The target is a DUF433 domain-containing protein from Acidobacteriota.

Target sequence: MAAPDKVDWSECPLVEVKPGVQSGAPVLRGTRMPANAIVDNFDYGMSPAEIAEQFELPPDPVSAILAYAQSHRVAHPV

Starting nanobody, numbered sequentially along the chain: QVQLQESGGGLVQAGGSLRLSCAASGSISSILYMGWYRQAPGKQREFVAISLERSTLYAGSVKGRFTISRDNAKNTVYLQMNSLEPEDTAVYYCNVLDGSTQYWGQGTQVTVSA

All structures and effects on binding described here came from computational prediction, not from experiments.

## Step 1: I50→V

The binder's I50, in CDR2, rested against P13 in a target loop. Shortening it to valine was predicted to boost binding, and the swap entered the baseline. V50 kept the P13 contact, so the contacts did not explain the gain; the smaller side chain may simply have fitted more easily beside the proline ring.

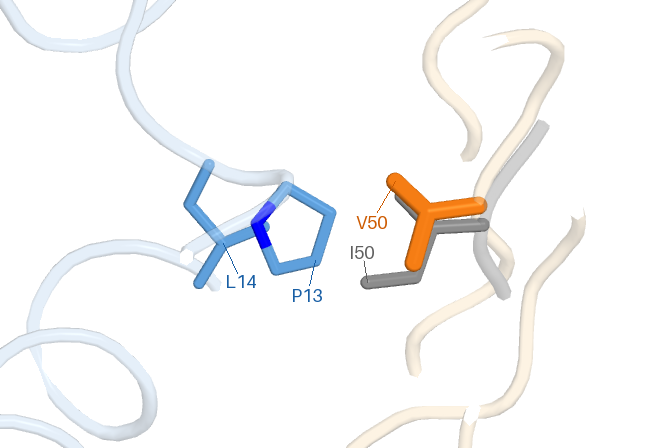
I50→V beside target P13 and L14, with the old side chain in gray, the new one in orange and target residues in blue. These views use one predicted model apiece and draw its polar contacts as dashes; the text follows the consensus of the predictions, so the two can differ.

## Step 2: Y33→H and L57→W

The binder's Y33, in CDR1, lay against target P13, L14 and A64, while its L57, in CDR2, touched target R29. Together the swaps scored far below the baseline and were dropped. The model could not place this variant reliably. Histidine may have covered the nonpolar patch poorly, or tryptophan may have been too bulky, but their effects could not be separated.

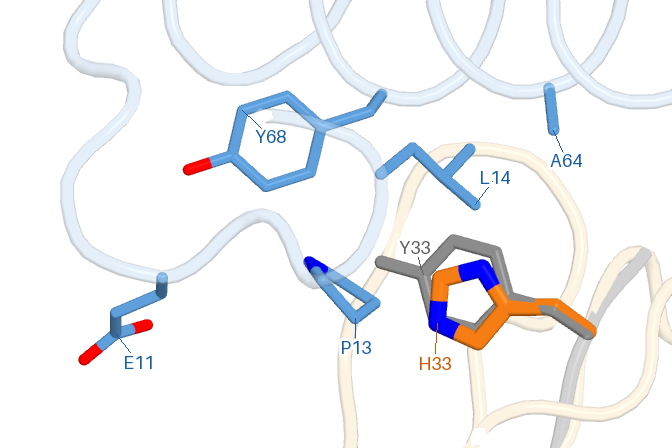
Y33→H, with the variant laid onto the earlier pose, near target E11, P13, L14, A64 and Y68.

## Step 3: L57→I

The binder's L57, which leaned on target R29, was changed to its isomer isoleucine. The score was essentially unchanged, and leucine stayed. I57 also met only R29, suggesting that moving the branch of an aliphatic side chain offered nothing new here.

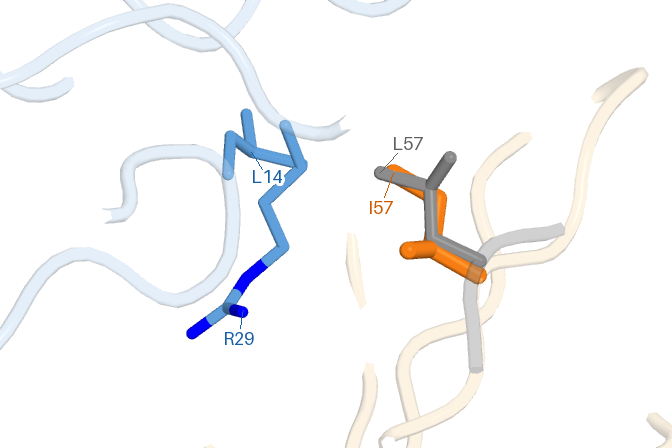
L57→I beside target L14 and R29.

## Step 4: E53→R

The binder's E53, in CDR2, only grazed target D60, a fellow acidic residue. Reversing its charge was predicted to diminish binding, so the baseline stood. Although arginine might seem a natural partner for aspartate, R53 remained just as peripheral and formed no salt bridge. The contacts left the decline unexplained.

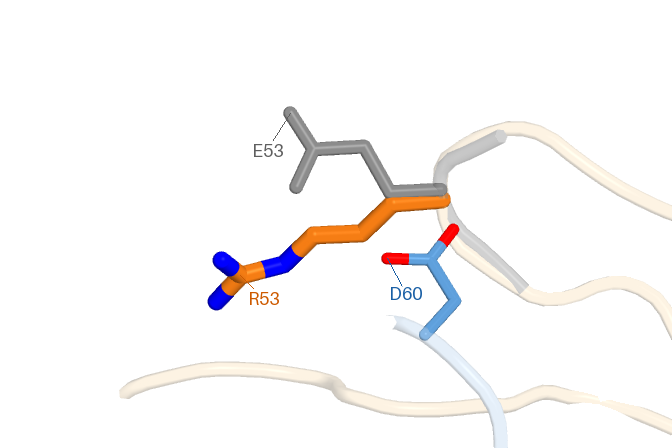
E53→R near target D60.

## Step 5: E53→R and L57→Y

The same charge reversal at the fringe of target D60 was combined with tyrosine in place of the binder's L57, whose partner was R29. This pair scored above the baseline, and both swaps were carried forward.

R53 still hardly reached D60, and the binder's R54 lost its backbone hydrogen bond to that residue. Y57, however, spanned target L14, R29 and P61, linking the loops to the start of a helix. Since E53→R alone had been unfavorable, the broad aromatic ring was the likely source of the gain.

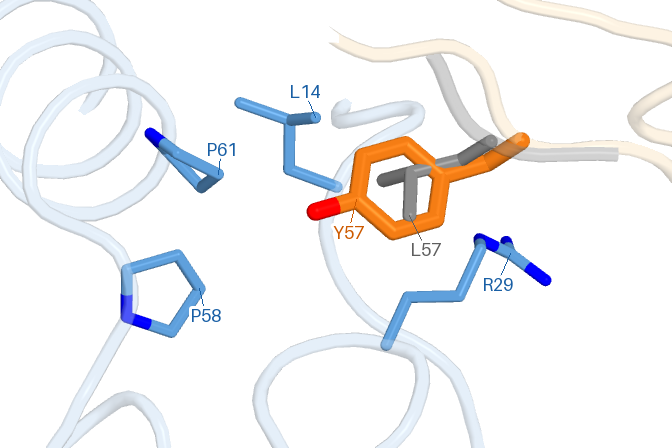
L57→Y among target L14, R29, P58 and P61.

## Step 6: V50→I and Q102→D

The binder's V50 sat on target P13, and its Q102, in CDR3, hydrogen-bonded to the backbone of target E11 and lay against Y68. The two swaps were predicted to diminish binding sharply, and neither was kept.

I50 still touched P13. D102 contacted and hydrogen-bonded to target H72, but gave up the glutamine's contacts and brought a negative charge close to E11. Repulsion plausibly contributed, though undoing step 1 may also have had a cost.

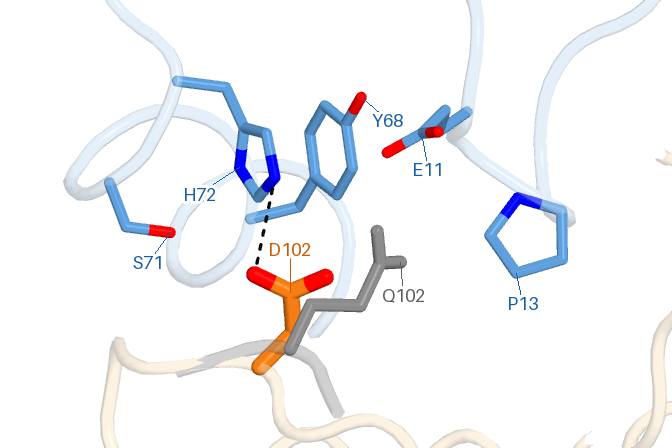
Q102→D among target E11, P13, Y68, S71 and H72.

## Step 7: Y33→V and L52→I

The binder's Y33 covered target P13 and L14, and its L52, in CDR2, nestled against L14, D60 and P61. The variant fell far below the baseline and was discarded. No dependable binding arrangement emerged. Both replacements were hydrophobic, so size and shape probably mattered: valine lacks the ring's reach, and isoleucine branches closer to the backbone than leucine. Either could have been responsible.

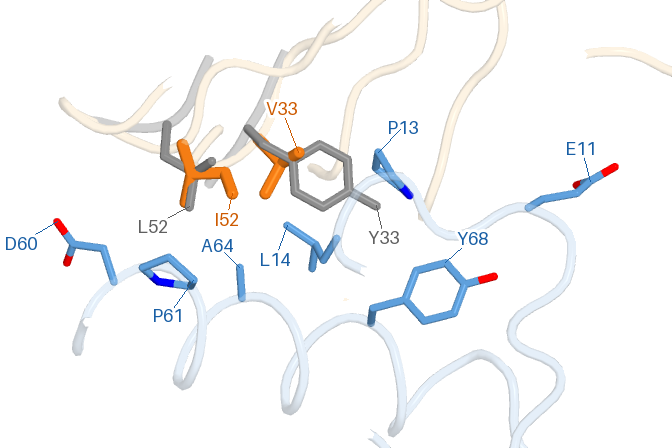
L52→I and Y33→V near target E11, P13, L14, D60, P61, A64 and Y68.

## Step 8: V50→I and Y57→Q

Isoleucine again replaced the binder's V50 beside target P13, while glutamine replaced Y57, which bridged L14, R29 and P61. Predicted binding diminished greatly, and the baseline was retained. I50 reached L14 as well as P13, but Q57 touched only R29. Losing the ring's coverage was a likely factor, although its share could not be distinguished from that of I50.

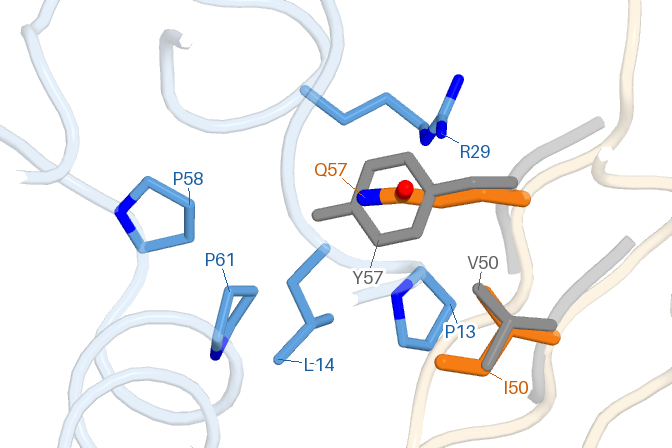
Y57→Q and V50→I around target P13, L14, R29, P58 and P61.

## Step 9: S55→T

The binder's S55, in CDR2, just brushed target P61. Threonine scored above the baseline and was adopted. T55 settled against the proline, and the neighboring binder residue R54 regained its backbone hydrogen bond to D60. The added methyl group probably supplied a little nonpolar contact and may have steadied the loop.

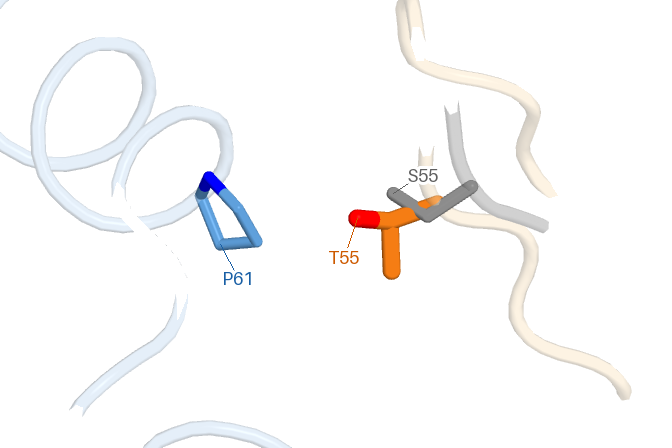
S55→T beside target P61.

## Step 10: L97→Y

The binder's L97, in CDR3, lay on A67 and Y68 of the target helix. Tyrosine was predicted to diminish binding severely, so leucine remained.

Locally, Y97 looked well connected: it kept those contacts, reached H72, and hydrogen-bonded to S71 and the backbones of A67 and Y68. Elsewhere, the binder's L32 lost touch with target A64, Y37 lost its hydrogen bond to the E11 backbone, and R45 lost its salt bridge to E11. The larger residue apparently shifted the binder, gaining nearby contacts at the expense of more distant ones.

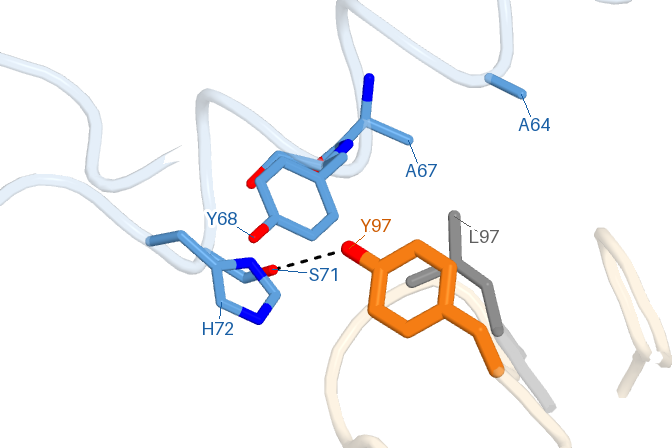
L97→Y beside target A64, A67, Y68, S71 and H72.

## Step 11: L52→Y

Tyrosine replaced the binder's L52, which was seated against target L14, D60 and P61. This swap scored far below the baseline and was rejected. The model found no convincing way to dock the variant, so its new contacts were unknown. A space suited to leucine may have been unable to hold a long, rigid ring.

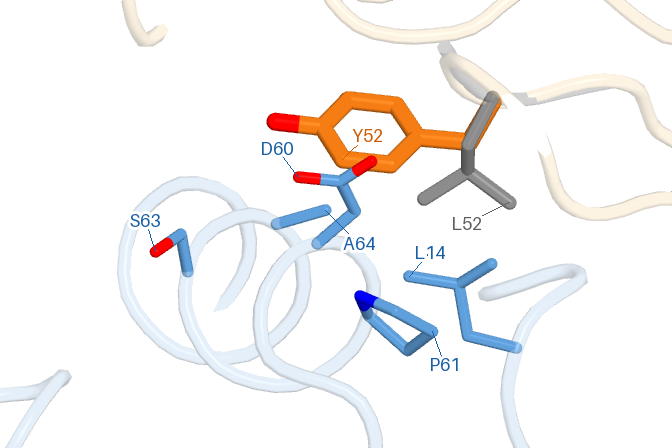
L52→Y, with the variant laid onto the earlier pose, near target L14, D60, P61, S63 and A64.

## Step 12: L52→N and S100→V

Asparagine replaced the binder's L52 against target L14, D60 and P61. Valine replaced its S100, a CDR3 residue that touched target Q70 and made a backbone hydrogen bond with S71. The pair was predicted to diminish binding heavily and was set aside.

The position of the binder was again uncertain. Asparagine resembles leucine in size but is polar, a probable mismatch for L14 and P61. Valine could also have disturbed CDR3, so the cause remained open.

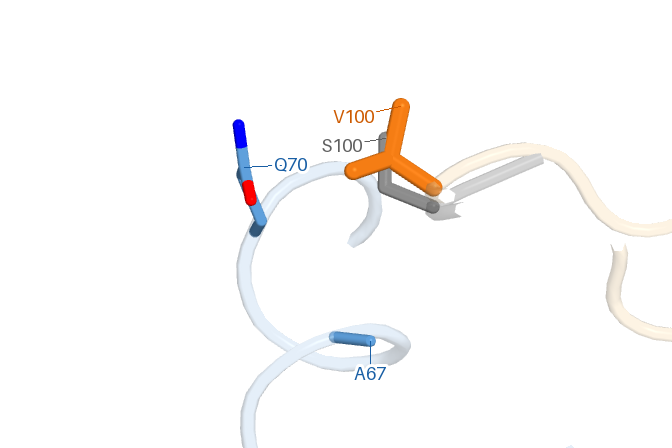
S100→V, with the variant laid onto the earlier pose, near target A67 and Q70.

## Step 13: S30→N

The binder's S30, in CDR1, had no consistent contact with the target. Asparagine scored about level with the baseline and was not taken up. N30 found no steady partner either, as expected for a modest polar change outside the interface.

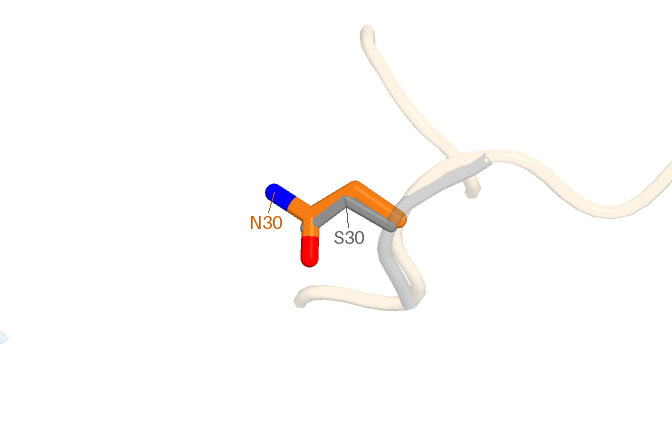
S30→N, with no target residue close enough to be drawn.

## Step 14: Q102→L

The binder's Q102 hydrogen-bonded to the backbone of target E11. With leucine there, the design scored below the baseline, and glutamine was kept. L102 touched E11 and H72, but its side chain could not form hydrogen bonds. Meanwhile, the binder's R54 traded its backbone hydrogen bond to D60 for a salt bridge. The loss of the E11 bond, also seen with aspartate in step 6, was a plausible reason for the decline.

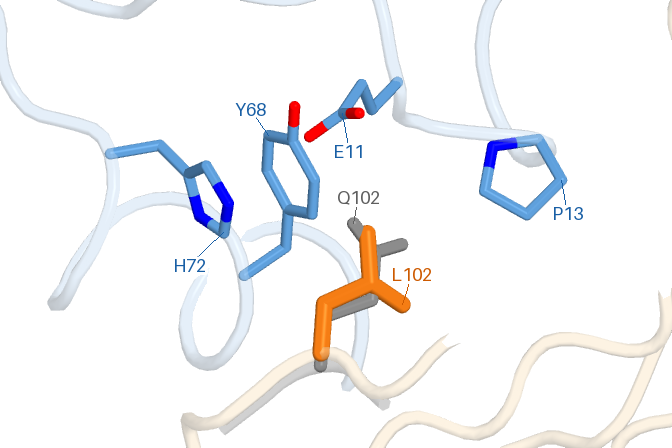
Q102→L among target E11, P13, Y68 and H72.

## Step 15: Y57→L

The binder's Y57, spread across target L14, R29 and P61, was returned to the original leucine. The reversal was predicted to diminish binding, so tyrosine stayed. L57 reached only R29. This single swap isolated the benefit of tyrosine and supported the inference that its reach to L14 and P61 had helped in step 5.

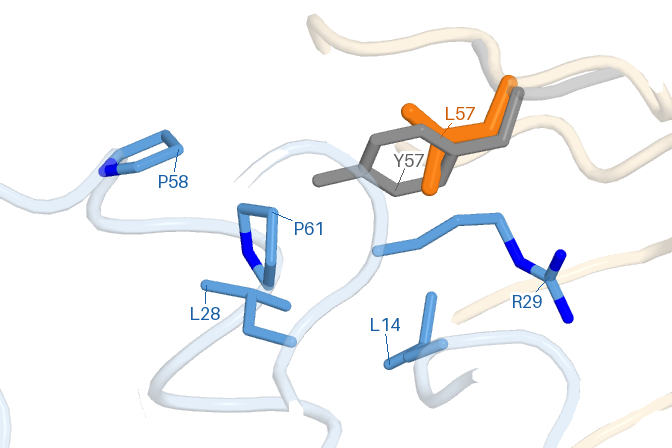
Y57→L among target L14, L28, R29, P58 and P61.

## Step 16: G99→T

The binder's G99, in CDR3, made only glancing contact with target A67. Threonine left predicted binding much the same, and the baseline kept glycine. T99 was equally marginal, and an added contact between the binder's V50 and target L14 brought no evident benefit. This position seemed to have room for a side chain but little use for this one.

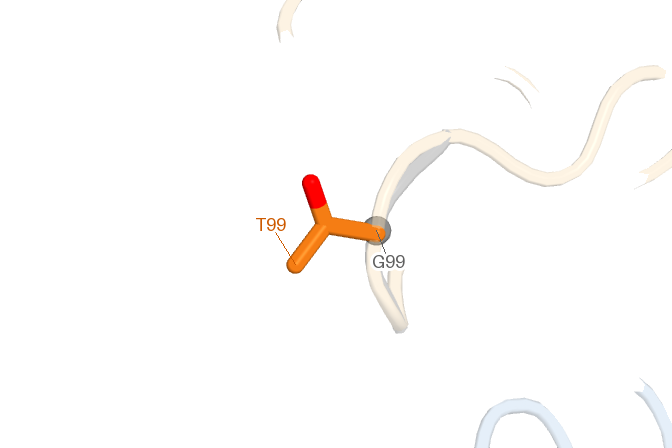
G99→T, with no target residue close enough to be drawn.

## Step 17: R54→W

The binder's R54 was linked to target D60 by a backbone hydrogen bond. Tryptophan scored on a par with the baseline and was not adopted. W54 preserved that bond and leaned on D60, while the binder's T55 gained hydrogen bonds to the same aspartate. A main-chain interaction can survive a very different side chain, which may explain the tolerance.

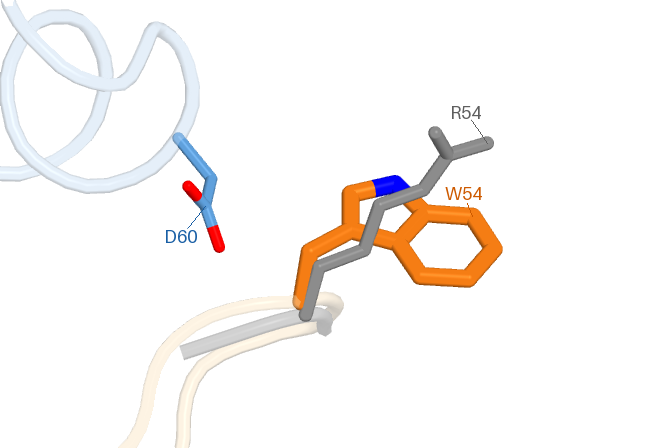
R54→W beside target D60.

## The resulting design

The best design was the baseline set in step 9, carrying I50→V, E53→R, S55→T and L57→Y. It scored far above the starting nanobody, and its interface was predicted with confidence.

Final sequence: QVQLQESGGGLVQAGGSLRLSCAASGSISSILYMGWYRQAPGKQREFVAVSLRRTTYYAGSVKGRFTISRDNAKNTVYLQMNSLEPEDTAVYYCNVLDGSTQYWGQGTQVTVSA

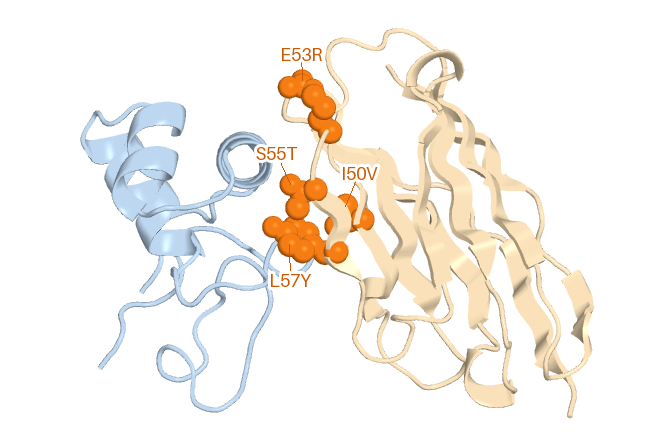
The final complex, with the target in pale blue, the binder in pale orange and the side chains that differ from the start as orange spheres.

## What this target wants from a binder

The predictions favored closely fitted nonpolar coverage of target P13, L14 and P61. On the binder, that meant valine at 50, leucine at 52, threonine at 55 and tyrosine at 57, whose ring also reached R29. Y33 covered P13 and L14, and both variants replacing it scored far lower, though each carried a second swap. The framework residues Y37 and F47 also met P13 but were never varied.

Target E11 was held by hydrogen bonds to its backbone from the binder's Y37 and Q102, a salt bridge from R45 and contact with W104. Of these, only 102 was tested, and the predictions preferred its neutral amide. Along the target helix, the binder's L32 met A64, L97 met A67 and Y68, and S100 met Q70 and S71.

Binder positions 30, 54 and 99 tolerated the swaps tried, while R53 was carried along with no demonstrated benefit of its own. The predictions argued against tyrosine at 52 or 97, leucine at 57 or 102 and, less directly, a polar residue at 52 or an acid near E11. Above all, they favored side chains that added contact while leaving the rest of the interface seated.